# Side-chain replacements in a nanobody against a type III effector

The target is a type III effector from Pseudomonadota, or possibly one domain of it.

Target sequence: MSSSVETLLFALNLMPEVVAFEQVQAVIEEHYDYTPTRFTNGSGDDMVVNEAGTNEGSCKIFAFAKLHKLTDEQTLACFGHFFRDHVLSNPEGDDHANIRTFMRHSLADVHFDGDALKPKAG

Starting nanobody, numbered sequentially along the chain: EVQVVESGGGLVQPGGSLRLSCAASGFTGSFSDFAVGWYRQAPGNQHERVAIIDDYGNTYYPDSVKGRFTISRDNAKNTGYLQMNSLKSEDTAVYYCALALQEGGIVDAIYWGQGTQVTVSS

Structure prediction before any mutation:
């Protein structure tokens, strides 16, 4: 039986459209120790600065995406209904700044001050 | 053990139609708990997602097939379908079905079939 991380990664590869934000958060909590960490998303005047302890859902998702070398599509899929239902249905909106900025940039433009996620000791 | 068997492939002229079937067996519970995805792979290319239907009946298609392909399901027959209309030579590929088991909105497992060949040739 595959681990929950392997199952999530298969789902992100094969059916990203059915991945739930809640599943991603649960997998991260099960397998990683999280440390609130400052990170930036995007570049130039468009950059979003996220202080440690803020936007923790985005912090966890972007850290997870970097650890597993997810594509930009797979990274967006991790946001689940926040991406598919909120952001895509309202392209002119100003909510969900990290998702909207990420869509204009890429995972390469996300930078952490430290390790937000560390694998749990077995 | 869960089995996934595709059928309905064949040789068809451009502009023609085919209906692919994805029959599932060996699972516990209900077929309605699965999302169904169709994928294709042509020689020398990576696989491409071509249609997804989730457990609520919502559908997702890439632009390359939107308007021409329709995914559907018959939960009483444990079968997913892909109706392919207005077929083009670039639709030639092996088509695969995948089933993603969703318990409480969480993807637990993914099962594949062996594929069925579709050839579109004048």
């Amino acid at each position: 039986m595959s681990s929950s991380v392997e199952t999530l990664l298969f789902a992100l590869n094969l059916m990203p459209e059915v991945v739930a934000f809640e599943q991603v958060q649960a997998v991260i909590e099960e397998h990683y120790d999280y440390t609130p960490t400052r990170f930036t998303n995007g570049s130039g005047d468009d950059m979003v600065v996220n202080e440690a302890g803020t936007n923790e859902g985005s912090c966890k998702i972007f850290a997870f995406a970097k650890l597993h070398k997810l594509t930009d599509e797979q990274t967006l899929a991790c946001f689940g209904h926040f991406f598919r239902d909120h952001v895509l249905s309202n392209p002119e909106g100003d909510d969900h700044a990290n998702i909207r900025t990420f869509m204009r940039h890429s995972l390469a433009d996300v930078h952490f001050d430290g390790d937000a996620l560390k694998p749990k000791a077995g | 053990e869960v089995q996934v068997v595709e059928s309905g492939g064949g040789l068809v002229q451009p502009g023609g139609s085919l209906r692919l079937s994805c029959a599932a067996s060996g699972f516990t519970g209900s077929f309605s708990d699965f999302a169904v995805g169709w994928y294709r792979q042509a020689p020398g290319n990576q696989h491409e997602r071509v249609a997804i239907i989730d457990d609520y009946g919502n559908t997702y298609y890439p632009d390359s097939v939107k308007g021409r392909f329709t995914i559907s399901r018959d939960n009483a027959k444990n079968t997913g379908y892909l109706q392919m209309n207005s077929l083009k030579s670039e639709d030639t590929a092996v088509y695969y079905c995948a089933l993603a088991l969703q318990e409480g909105g969480i993807v637990d497992a993914i099962y594949w079939g062996q594929g069925t060949q579709v050839t579109v040739s004048s």

All structures here are predicted, and every outcome is computed from them rather than measured.

## CDR3 and CDR2 around target residues 10 to 23

Trial 1 makes the replacement V107->S in the binder's CDR3, which is predicted to diminish binding relative to the reference, meaning the best design so far. Valine rests against target A11 and V18, and its backbone hydrogen-bonds to target Q23. With serine, the complex cannot be modelled reliably, perhaps because a small polar group covers those nonpolar residues poorly. The starting design remains the reference.

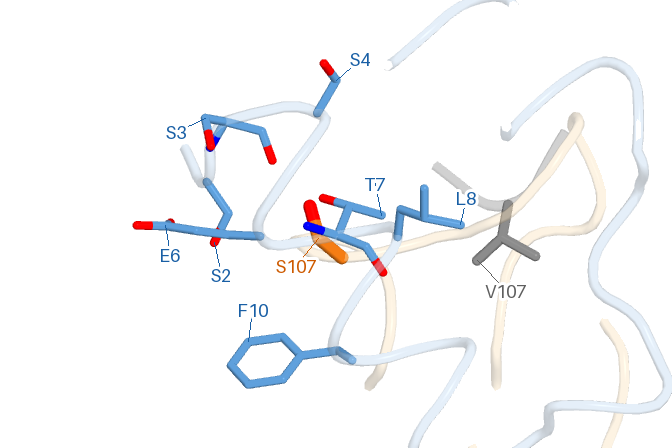
V107->S overlaid on the earlier design's pose near target E6, T7, L8 and F10, with the old side chain gray, the new one orange and target residues blue. Only one of the repeated predictions is pictured each time, with dashes for its possible hydrogen bonds; the text counts only contacts that most of the models share.

In trial 2, the calculation disfavors I52->Y in CDR2. Isoleucine makes a hydrophobic contact with target M15, whereas the tyrosine variant has no dependable placement. The ring may be too large for the space, and I52 stays.

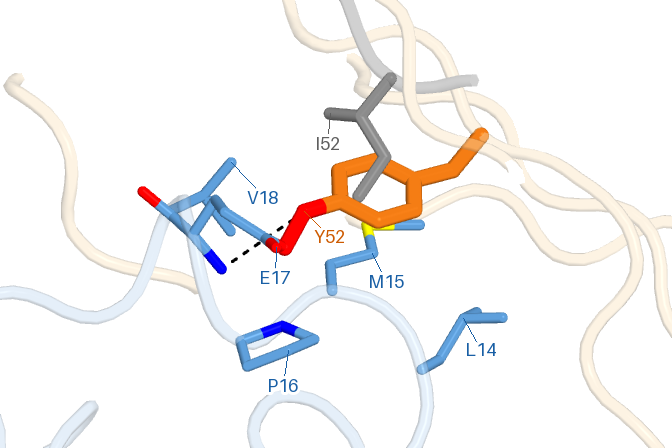
I52->Y beside target residues L14 through V18.

Trial 3, I110->F in CDR3, is expected to enhance affinity. Both side chains lie against F10, A11 and L14 on a target helix. Since the partners are the same, the likely advantage is that a broad ring covers this hydrophobic patch more fully. F110 becomes part of the reference.

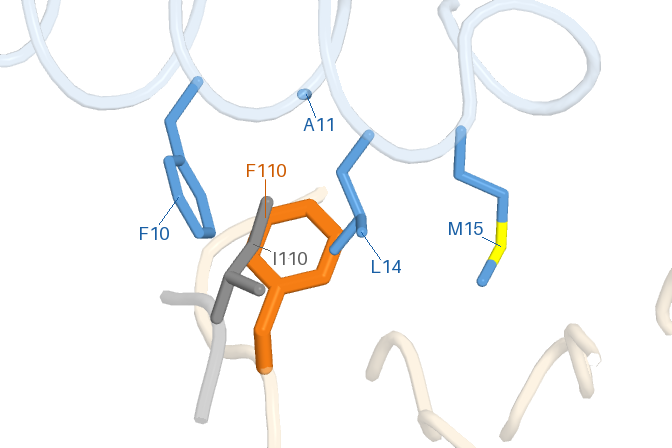
I110->F with target F10, A11, L14 and M15.

At the same position, trial 4 tries F110->P and is predicted to diminish binding. The phenylalanine covering target F10, A11 and L14 is gone, and the binder's position becomes uncertain. Proline offers less surface and restricts the backbone, either of which could be responsible. The reference keeps F110.

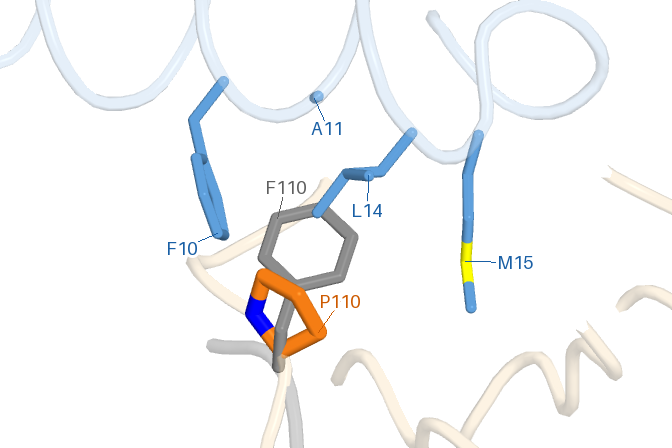
F110->P with target F10, A11, L14 and M15.

## CDR3 beside target residues 20 to 26

G105->N, in trial 5, leaves predicted binding about the same. Glycine only grazes target A20 and Q23, while asparagine settles against A20, a loop residue. A polar amide probably gains little from meeting a lone methyl group, so an added contact need not be a useful one. The replacement is not kept.

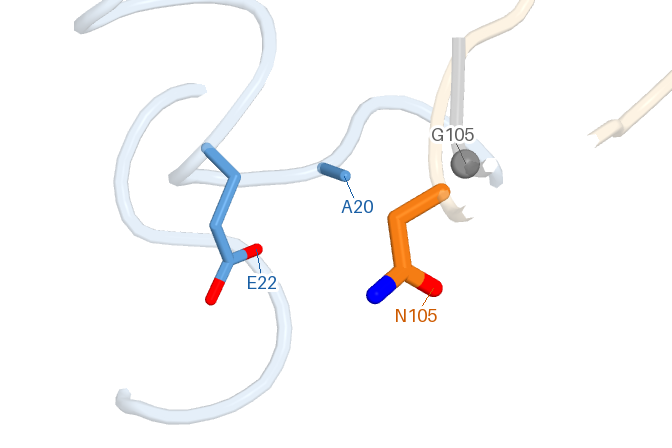
G105->N near target A20 and E22.

Trial 6 introduces I106->F, which is predicted to boost binding. Isoleucine reaches only target Q23, but phenylalanine spans E22, Q23 and A26, about a turn of helix. Even polar residues such as glutamate and glutamine have methylene groups on which a ring can lie, and this wider coverage plausibly explains the gain. F106 is carried forward alongside F110.

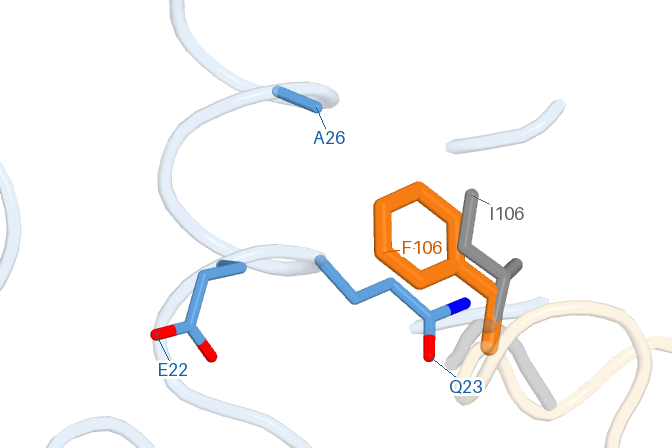
I106->F with target E22, Q23 and A26.

## The CDR2 side of the interface

With N58->R in trial 7, expected affinity is essentially unchanged. Asparagine has no consistent target partner, whereas arginine forms a salt bridge with target D85. Elsewhere, binder A35 and V107 lose contact with target V18, and binder I52 with target E17. Those losses may offset the new charge pair, which must also compete with water. N58 is retained.

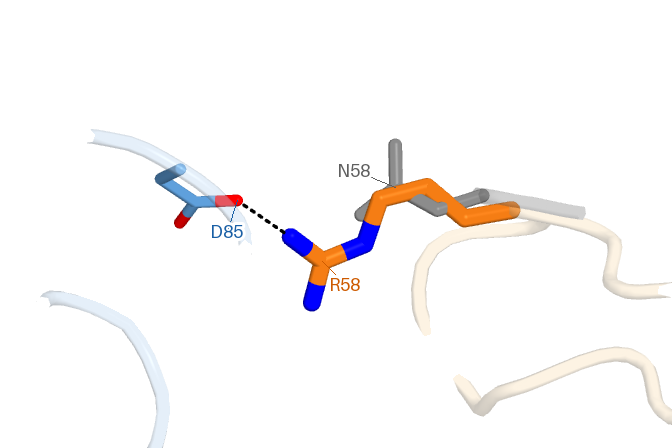
N58->R with target D85.

Trial 8, D54->T, is favored by the calculation. Aspartate just brushes target V18, and threonine is similarly marginal against target E17 and V18. Binder W112 gains contact with target F10, while contacts between binder A35 and target V18, and binder Y39 and target M15, disappear. This mixed picture gives no clear explanation, although removing a negative charge near target E17 could relieve repulsion. T54 joins the reference.

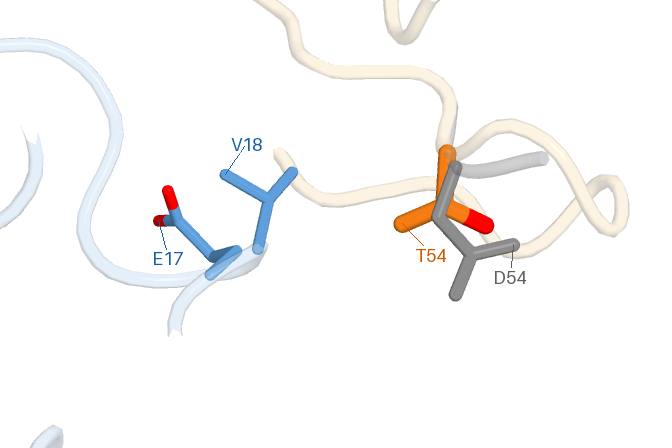
D54->T near target E17 and V18.

Shortening a side chain with I52->V in trial 9 makes no appreciable difference to predicted binding. In the present reference, isoleucine meets both M15 and E17 of the target, and valine does too. The extra carbon appears dispensable, but with no gain from removing it, I52 stays.

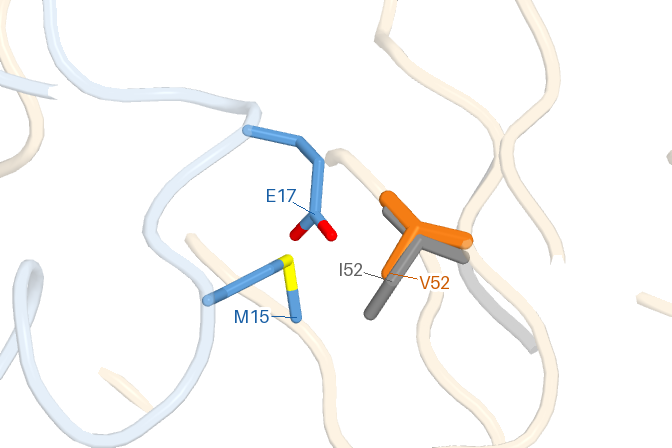
I52->V with target M15 and E17.

Trial 10 enlarges the same residue with I52->F and is expected to reduce affinity sharply. Where isoleucine fits against target M15 and E17, phenylalanine yields no trustworthy arrangement of the complex, and it is dropped. Both aromatic residues tried here fare badly while valine is tolerated, which points to bulk or shape more than to tyrosine's hydroxyl.

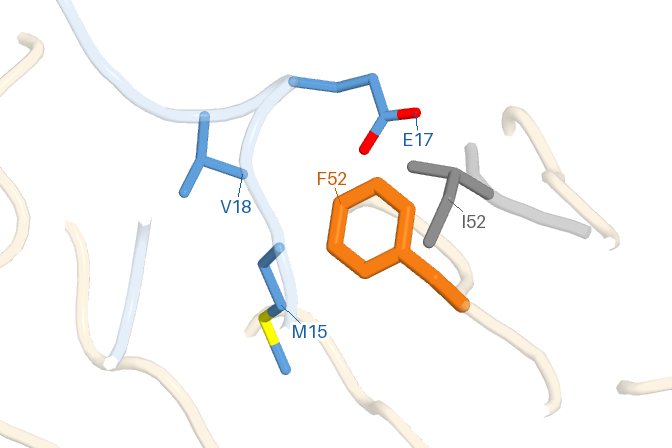
I52->F with target M15, E17 and V18.

## CDR3 across the target's helices

Trial 11 restores a starting residue with F110->I, and the calculation strongly disfavors it. Isoleucine still touches target F10, A11 and L14, but binder W112 loses its contact with target F10. The ring at 110 may therefore both cover the patch and help seat the nearby tryptophan. The direction agrees with trial 3, now in a different sequence background, and F110 remains.

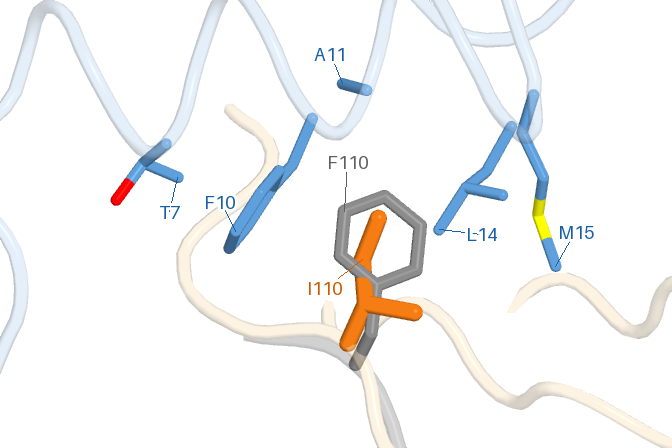
F110->I with target T7, F10, A11, L14 and M15.

In trial 12, F106->E is predicted to diminish binding greatly. Of the ring's target partners, E22, Q23 and A26, glutamate keeps only Q23. It also brings a negative charge close to target E22, so repulsion may compound the loss of nonpolar surface. The reference is unchanged.

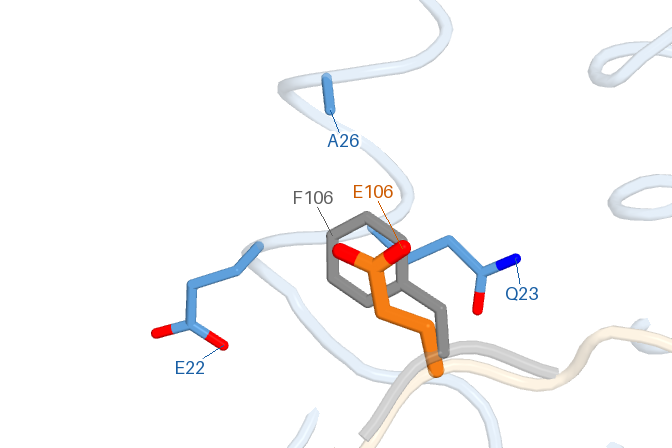
F106->E with target E22, Q23 and A26.

The replacement in trial 13, D108->Y, is neither favored nor disfavored by the calculation. Either residue merely skims target T7, and in the variant binder V107 loses contact with target A11. Position 108 seems too peripheral for a ring to find much to cover, and D108 is left in place.

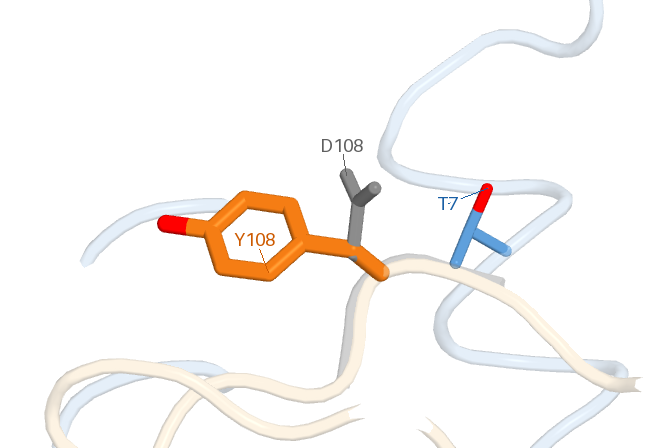
D108->Y near target T7.

Trial 14 makes Q102->M, which is expected to enhance affinity. Glutamine leans on target V18 and hydrogen-bonds to its backbone. Methionine gives up that bond but keeps the nonpolar contact. A polar group must shed water to enter an interface, and its hydrogen bond may not repay the cost, so a flexible hydrophobic chain could suit this valine better. The reference takes on M102.

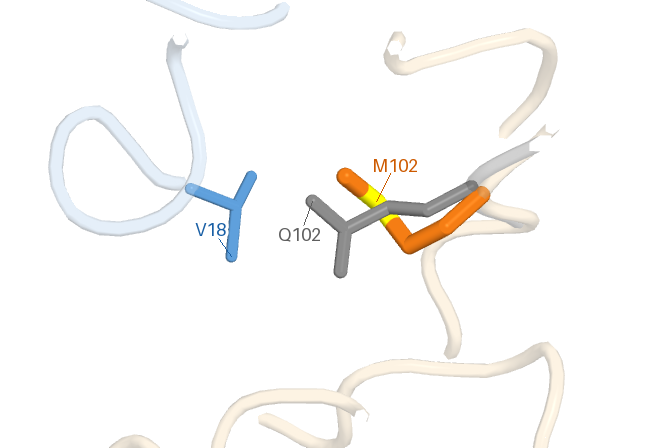
Q102->M with target V18.

V107->Y, in trial 15, is heavily disfavored by the calculation. Valine nestles against target A11 and V18 with its backbone bonded to target Q23, but the tyrosine variant cannot be placed with any certainty. Taken with the serine result, this suggests a site that needs a side chain both compact and nonpolar. V107 stays.

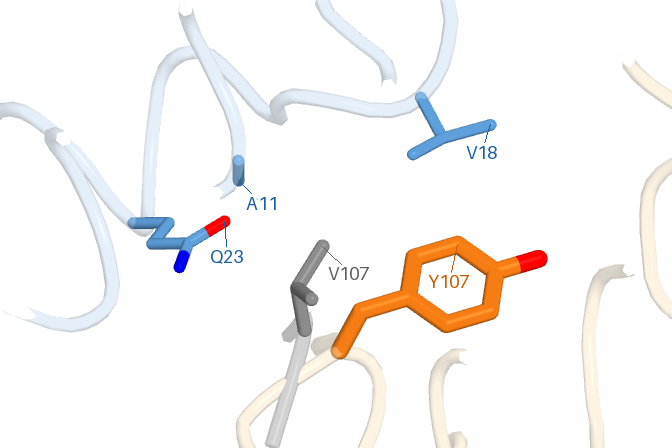
V107->Y with target A11, V18 and Q23.

## Binder residues facing target E17 and E22

Trial 16 puts Y60->R into CDR2 and is expected to reduce affinity. Tyrosine lies against target E17 and R84, while arginine keeps only the E17 contact and forms no salt bridge. A positive charge might look attractive beside a glutamate, but target R84 may repel it. The reference keeps Y60.

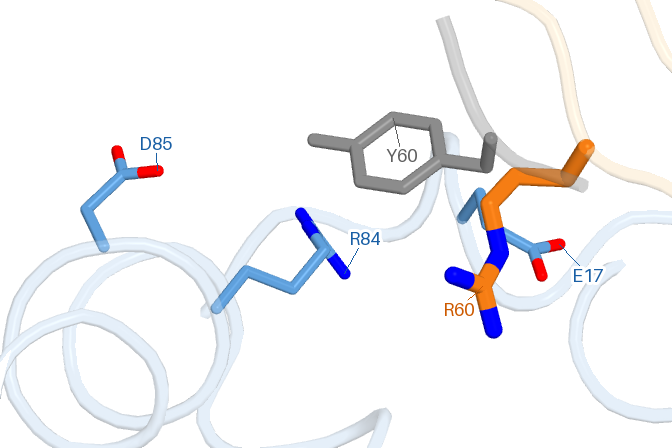
Y60->R with target E17, R84 and D85.

In trial 17, the CDR3 replacement F106->L is predicted to diminish binding. Leucine contacts target Q23 but loses E22 and A26, much like the original isoleucine. Hydrophobicity alone is apparently insufficient without the ring's reach, so F106 is retained.

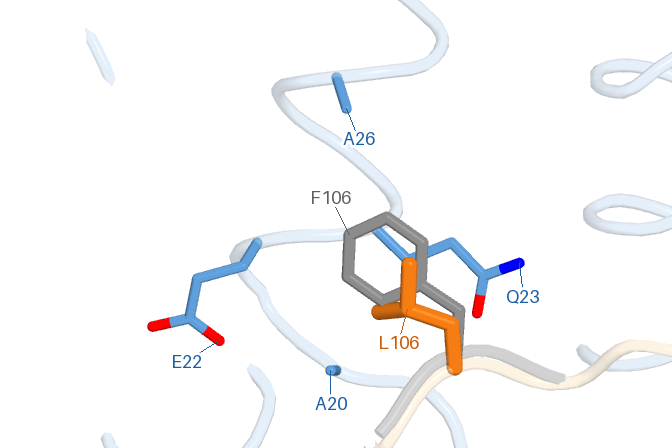
F106->L with target A20, E22, Q23 and A26.

## The whole interface

The best design overall is the reference set in trial 14, carrying D54->T, Q102->M, I106->F and I110->F. Together these replacements are predicted to boost binding greatly over the start, and the interface is modelled with confidence.

Final sequence: EVQVVESGGGLVQPGGSLRLSCAASGFTGSFSDFAVGWYRQAPGNQHERVAIITDYGNTYYPDSVKGRFTISRDNAKNTGYLQMNSLKSEDTAVYYCALALMEGGFVDAFYWGQGTQVTVSS

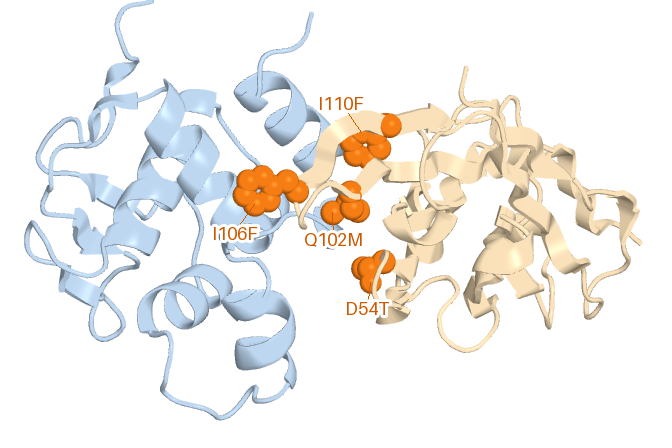
The final complex, with the target pale blue, the binder pale orange and side chains that differ from the start as orange spheres.

The predictions favor a binder whose CDR3 covers the target's helices with nonpolar side chains of well-matched size. Phenylalanine suits position 110, over target F10, A11, L14 and M15, and position 106, across target E22, Q23 and A26. A compact valine is preferred at 107, against target A11 and V18, and methionine at 102, also against V18.

In CDR2, the predictions favor isoleucine or valine at 52, threonine over aspartate at 54, and tyrosine over arginine at 60. The binder's framework also contributes in the model, although no trial varies it: Y39 hydrogen-bonds to the backbone of target L14, R49 forms salt bridges with target E17 and E73, and W112 meets target F10.

The binder choices to avoid, by these calculations, are aromatic rings at 52, serine or tyrosine at 107, proline at 110, glutamate at 106, and aliphatic substitutes for the rings at 106 and 110. Extra bulk is favored where there appears to be target surface left to cover, and disfavored where a compact side chain already fits.